# Designing a minibinder against TapY2

The target is a TapY2 family type IVa secretion system protein from Shewanella.

Target sequence: MKLLPLFIVGLTFSITAYGDELPITYKCFIETQHGADIANFSWLENDLVKEQAAILTQDVSTMTGKRGVVRHIDECVKLDQKFKSKIANKIDQEITQ

Starting binder sequence: MILLVIISHIISEIITYIIVKRLEKKIDEVRKEIEELDEKIKGKEEYSPKDKRRNQQLNRNLSKLQKELRRVVRIHKIAVIIHAILFIYLALN

The predicted pose of the binder on its target:
Amino acid sequence: MKLLPLFIVGLTFSITAYGDELPITYKCFIETQHGADIANFSWLENDLVKEQAAILTQDVSTMTGKRGVVRHIDECVKLDQKFKSKIANKIDQEITQ
Amino acid sequence: MILLVIISHIISEIITYIIVKRLEKKIDEVRKEIEELDEKIKGKEEYSPKDKRRNQQLNRNLSKLQKELRRVVRIHKIAVIIHAILFIYLALN
């Protein structure tokens, strides 16, 4: 028989083996009962909108050393990116120190 | 020539598998540490500067490992495509 069918099967496996969706750590600029803060979440990129909706009203630990209920989400970005909000970036700078 | 492409592909698969499994283990370990820390500070409105720094560090480590895993998977997919093109070219000629 031929090596071609075996190689094609191997190539198909190689392409699909690891999937296209891997979790990403996001930082989100949120509003809590204690004020504006930043919290980190690990989500699939395709699920970003769904996951943002799921954390509303949830109690989370923030990167500034507090726990709070998520009342509003302003924006979520990848951890190595900057926010659009200057206020968010100011808070973020204090965290990375 | 074709045999060399097949052997190269097999070697690439083995190397990628080892690297991916090692990264997945490290990611799972960091994820578990984050969960343990979150459970420790559950019910507190503020938590210690030590726990704050550890939370920040664990999240950075998780992000770095996830980024590295994505990079490895991306490189692997590119390598598979290159091997496929070479195989087809050699098979037609």

All structures, and all verdicts on whether a mutation helps, harms or maintains binding, are computed rather than measured.

## Candidate 1: E45G

Problem: What does E45G do in the loop between the binder's two helices?

Solution: It is predicted to be deleterious and is dropped. The backbone hydrogen bond to target R67 survives, but binder Y47 loses its packing against that arginine. Glycine may make the loop too flexible.

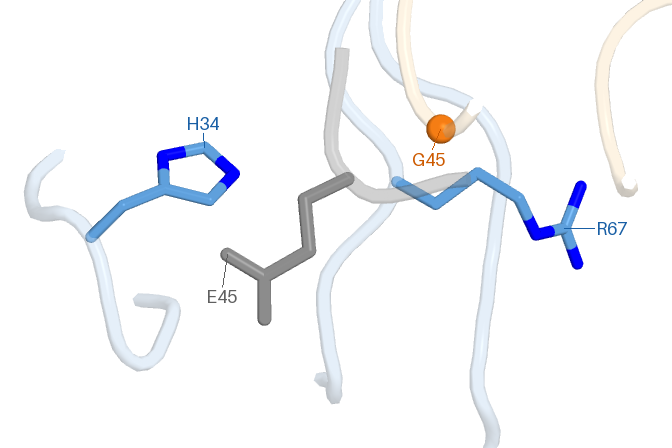
E45G with target H34 and R67, showing the old side chain in gray, the new in orange and target residues in blue. The close-ups each come from a single predicted structure, whose polar contacts are dashed; the description keeps to bonds found in a majority of the models.

## Candidate 2: Q66L

Problem: How does Q66L, in the binder's second helix, compare with the baseline?

Solution: It is far inferior by the score. Glutamine rests against target I24 and hydrogen-bonds to S42 and to both the backbone and side chain of T25. Leucine only contacts target P23. Its side chain cannot form hydrogen bonds, which probably explains the loss.

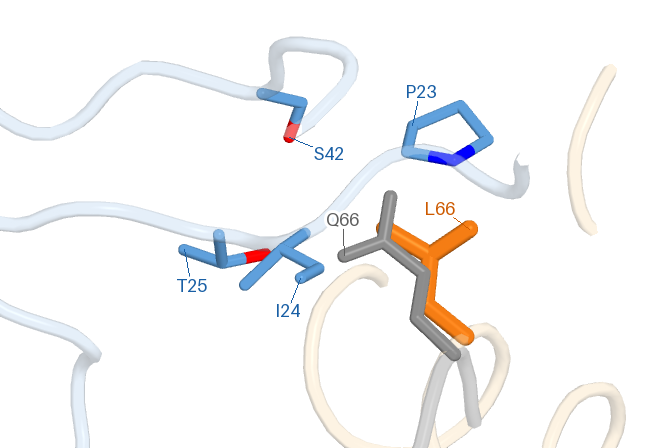
Q66L with target P23, I24, T25 and S42.

## Candidate 3: E13M

Problem: What follows from E13M in the binder's first helix?

Solution: The mutation is predicted to be neutral, so the baseline stays. Methionine keeps glutamate's packing against target S14 but gives up the hydrogen bond, suggesting that this bond contributes little.

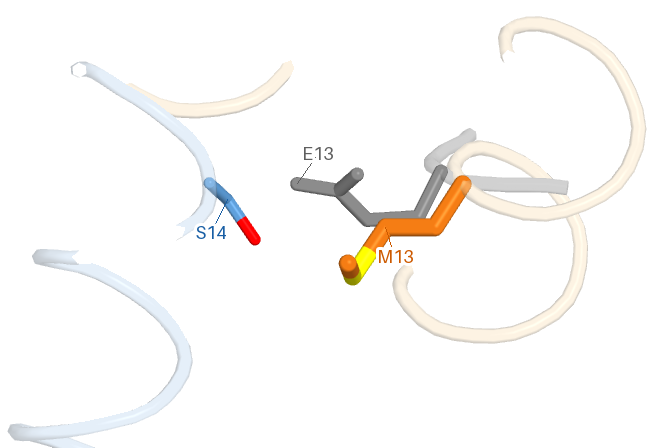
E13M with target S14.

## Candidate 4: L62V

Problem: How does the binder respond to L62V in its second helix?

Solution: By the model, it is far less likely to bind. Leucine only grazes target T25 and S42, yet the valine candidate cannot be placed reliably on the target. Such slight contacts do not explain the result, and the baseline stands.

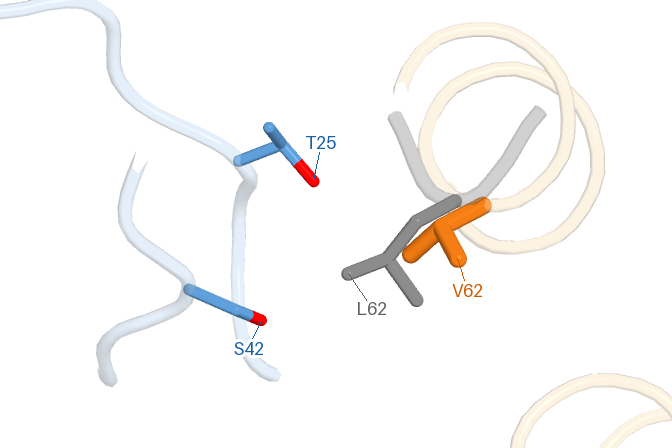
L62V with target T25 and S42.

## Candidate 5: K52R

Problem: What is the effect of K52R, early in the binder's second helix?

Solution: The prediction is strongly deleterious. Arginine keeps lysine's charge and its contacts with target T64 and G65, and also reaches M63. Its bulkier tip may suit this target loop poorly, but the contacts show no clear cause.

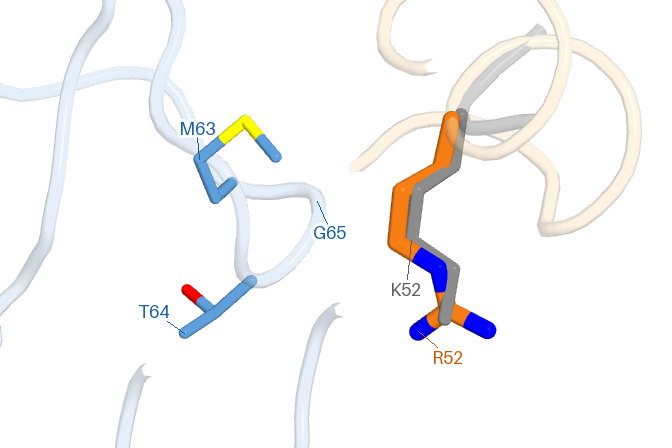
K52R with target M63, T64 and G65.

## Candidate 6: S63F

Problem: How does S63F, midway along the binder's second helix, fare?

Solution: It is superior by the score and joins the baseline. Serine contacts target T25 and L79, while phenylalanine also reaches I24 and D80. The ring probably covers nonpolar surface that serine leaves exposed. Binder R70 also gains a hydrogen bond to the backbone of target L22, though it now lies near the like charge of target K78.

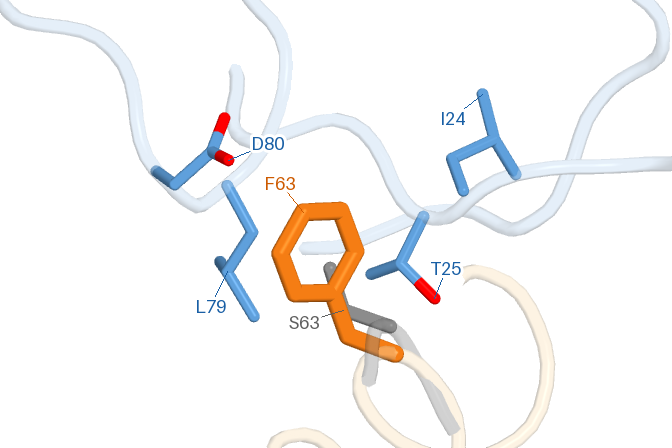
S63F with target I24, T25, L79 and D80.

## Candidate 7: L62V

Problem: What does L62V do now that its neighbour in the binder is F63?

Solution: This time it is predicted to be neutral, and leucine stays. Valine brushes only target T25, where leucine also brushes S42. The added packing of F63 may make the interface more tolerant, so a mutation's effect can depend on its background.

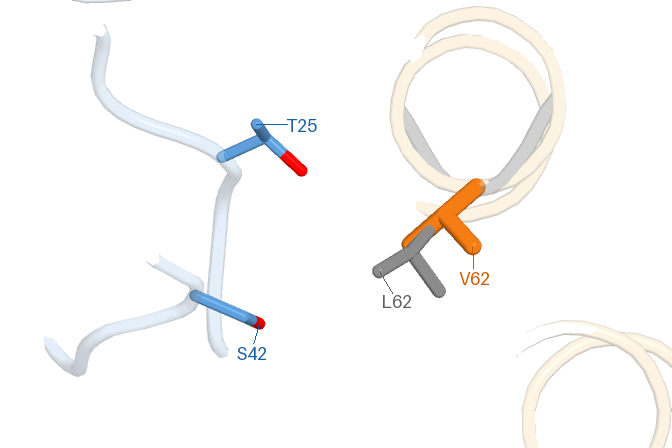
L62V with target T25 and S42.

## Candidate 8: K67Q

Problem: What happens with K67Q in the binder's second helix?

Solution: By the model, this candidate is about as likely to bind as the baseline, which remains. The salt bridge to target D80 becomes a hydrogen bond, so a positive charge appears unnecessary here.

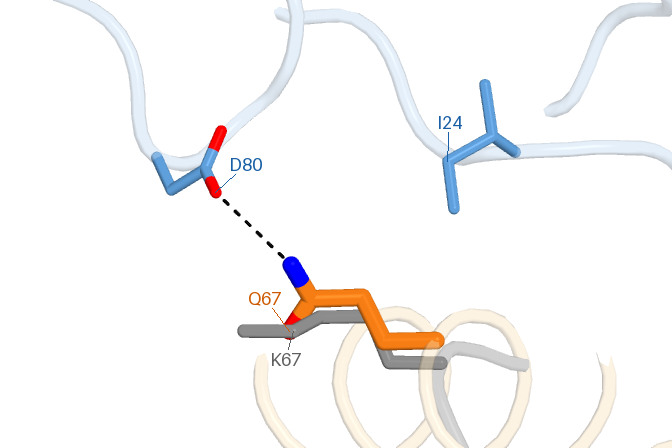
K67Q with target I24 and D80.

## Candidate 9: K52T

Problem: How does K52T, which puts a short, uncharged residue in the binder's second helix, compare?

Solution: It is level with the baseline by the score and is not kept. Threonine contacts target T64 and G65, as lysine does. Taken with K52R, this suggests that the site needs no charge but may be sensitive to bulk.

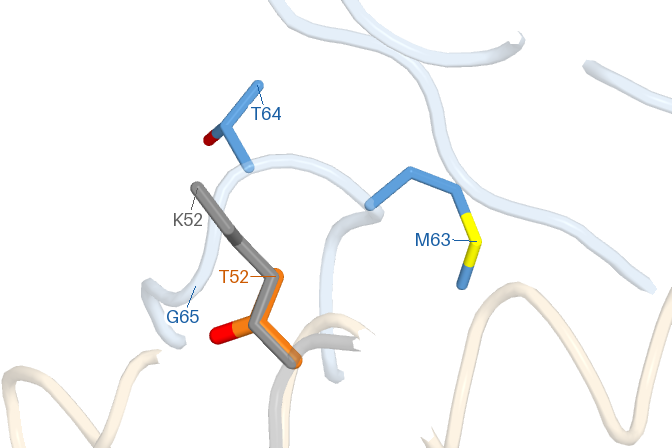
K52T with target M63, T64 and G65.

## Candidate 10: E13R

Problem: What comes of reversing a charge in the binder's first helix with E13R?

Solution: The predicted effect is neutral, leaving the baseline unchanged. Arginine loses the hydrogen bond to target S14 and only skims F13, S14, A17 and Y18. Neither the bond nor the sign of the charge seems important.

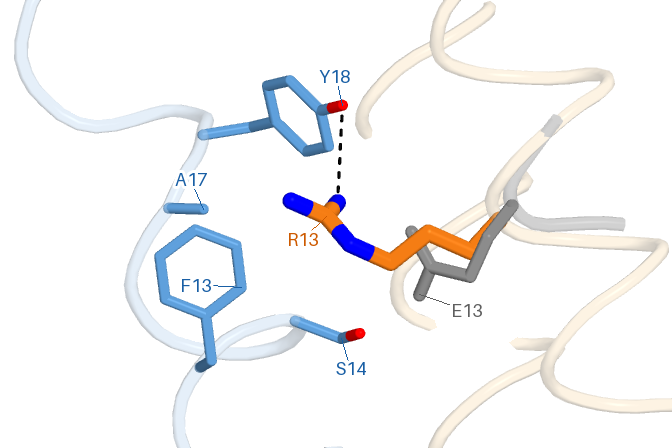
E13R with target F13, S14, A17 and Y18.

## Candidate 11: I6Y

Problem: What does I6Y do near the start of the binder's first helix?

Solution: The candidate is neither superior nor inferior by the score, so isoleucine stays. Both side chains lie against target F7. The larger ring finds no additional packing partner, which may be why it brings no gain.

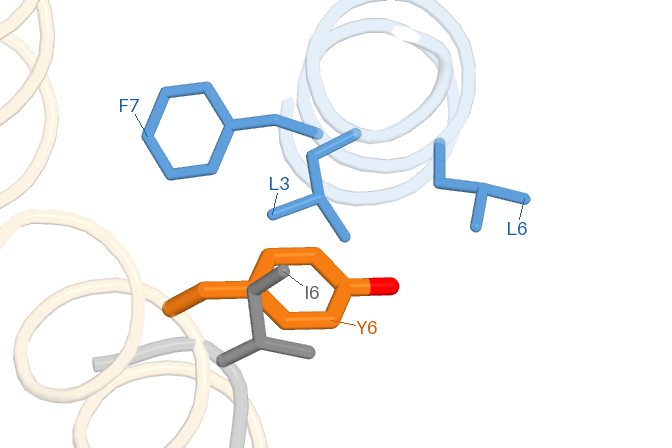
I6Y with target L3, L6 and F7.

## Candidate 12: A84Y

Problem: How does A84Y, late in the binder's second helix, turn out?

Solution: It is predicted to be neutral and is set aside. Alanine grazes target L11, and tyrosine grazes V9 instead. Binder V80 loses its packing on target S14 and I15 at no evident cost, hinting that this end of the interface is forgiving.

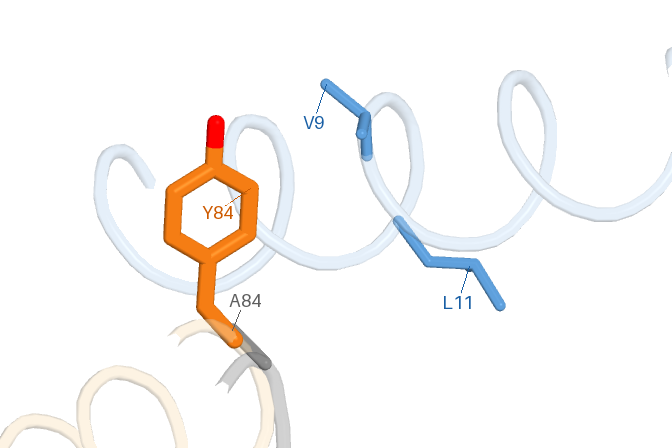
A84Y with target V9 and L11.

## Candidate 13: Y47V

Problem: What is the result of Y47V in the binder's loop?

Solution: The model finds it less likely to bind than the baseline. Tyrosine lies along target G65, K66 and R67 and hydrogen-bonds to the backbones of T62 and G65. Valine keeps only the packing on G65, and binder E45 loses its backbone bond to target R67. The long, hydroxyl-tipped ring appears to hold the loop in place.

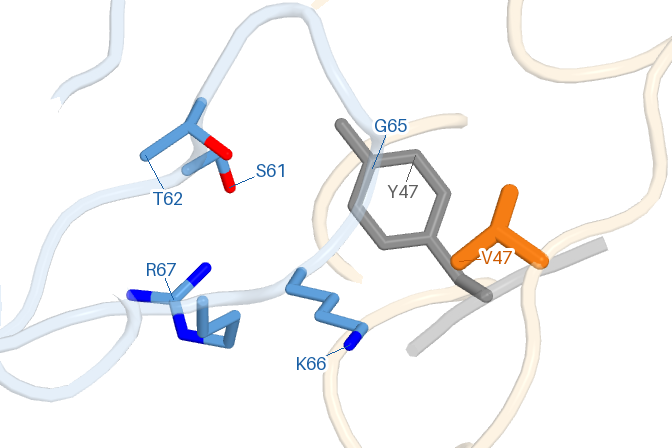
Y47V with target S61, T62, G65, K66 and R67.

## Candidate 14: F63E

Problem: What does F63E do in the middle of the binder's second helix?

Solution: It is predicted to be strongly deleterious, so phenylalanine stays. Glutamate contacts only target L79, losing I24, T25 and D80. Binder Q66, K67 and R70 also lose their bonds to target S42, D80 and L22, respectively. A negative charge probably fits badly among nonpolar side chains and near the acidic D80.

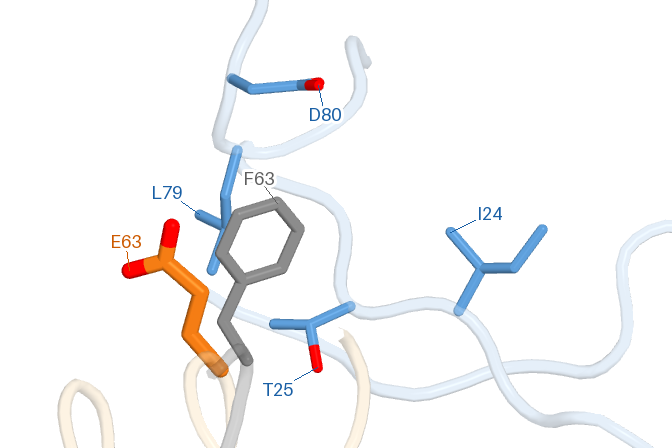
F63E with target I24, T25, L79 and D80.

## Candidate 15: E13Q

Problem: How does E13Q, removing a charge from the binder's first helix, fare?

Solution: It matches the baseline by the score and is not adopted. Glutamine preserves the hydrogen bond to target S14. With methionine and arginine also tolerated, this position shows little preference.

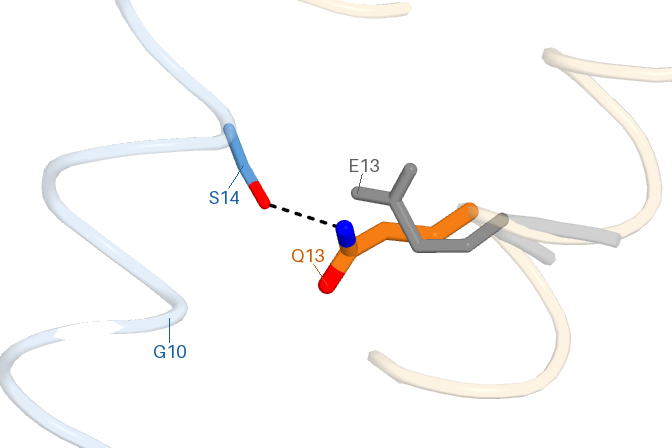
E13Q with target G10 and S14.

## Candidate 16: K67Y

Problem: What follows from K67Y in the binder's second helix?

Solution: A neutral effect is predicted, and lysine remains. Tyrosine gives up the salt bridge to target D80 and makes only glancing contact with I24 and D80. Together with K67Q, this suggests that even a polar bond is optional here.

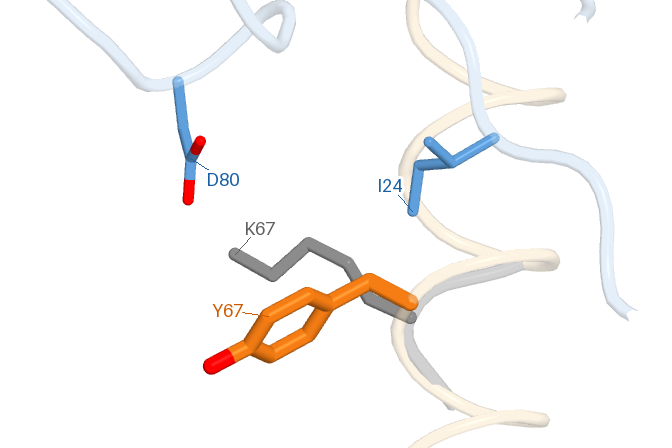
K67Y with target I24 and D80.

## Candidate 17: Q56H

Problem: How does Q56H, in the binder's second helix, compare with the baseline?

Solution: It is inferior by the score and is discarded. Glutamine hydrogen-bonds to the backbone of target M63 and rests against I95. Histidine contacts target M63 and T96 but makes no such bond, perhaps because its rigid ring cannot reach the required geometry.

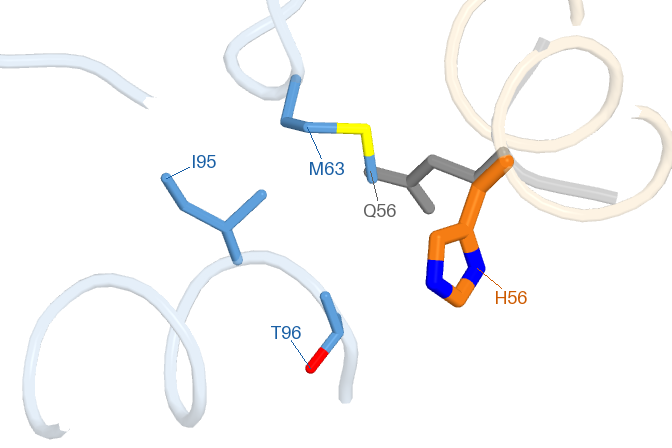
Q56H with target M63, I95 and T96.

## Candidate 18: N59W

Problem: What does N59W do, one helical turn before binder F63?

Solution: The mutation is predicted to be beneficial and enters the baseline. Asparagine contacts only target N40, whereas tryptophan spreads across T25, N40, F41, S42 and M63. Its broad ring probably buries much more of the surface formed by these strands and the nearby loop.

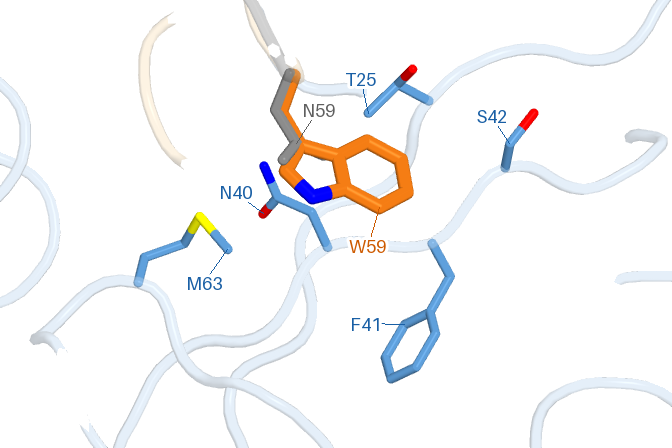
N59W with target T25, N40, F41, S42 and M63.

## The final design

The best design carries S63F and N59W. It is far superior to the starting binder by the score, and its interface is predicted with confidence.

Final binder sequence: MILLVIISHIISEIITYIIVKRLEKKIDEVRKEIEELDEKIKGKEEYSPKDKRRNQQLWRNLFKLQKELRRVVRIHKIAVIIHAILFIYLALN

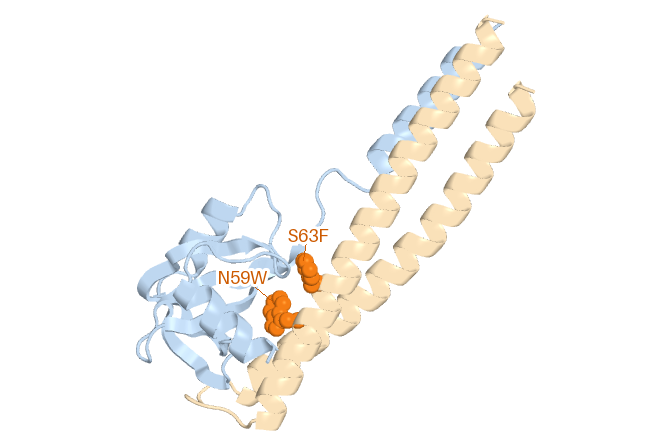
The whole final complex, with the target in pale blue, the binder in pale orange and the side chains that differ from the start as orange spheres.

## What this target wants from a binder

The predictions favor large aromatic side chains at binder positions 59 and 63. Tryptophan at 59 covers the target around N40, F41, S42 and M63, while phenylalanine at 63 covers I24, T25 and L79.

They also favor keeping the polar contacts around those rings. Binder Q66 bonds to target T25 and S42, binder Q56 to the backbone of target M63, and binder Y47 to the backbones of target T62 and G65. Glutamine at 56 and 66 and tyrosine at 47 each outperform the one alternative tried.

Binder positions 6, 13, 67 and 84 tolerate the substitutions tested, without predicted gain. Other contacts, including the salt bridge from binder D38 to target R67 and the packing around target Y18 and L22, persist but are not tested directly.

The predictions argue most strongly against glutamate at binder position 63, leucine at 66 and arginine at 52, and also against glycine at 45, valine at 47 and histidine at 56. Leucine is the safer choice at 62, where valine is tolerated only once F63 is present.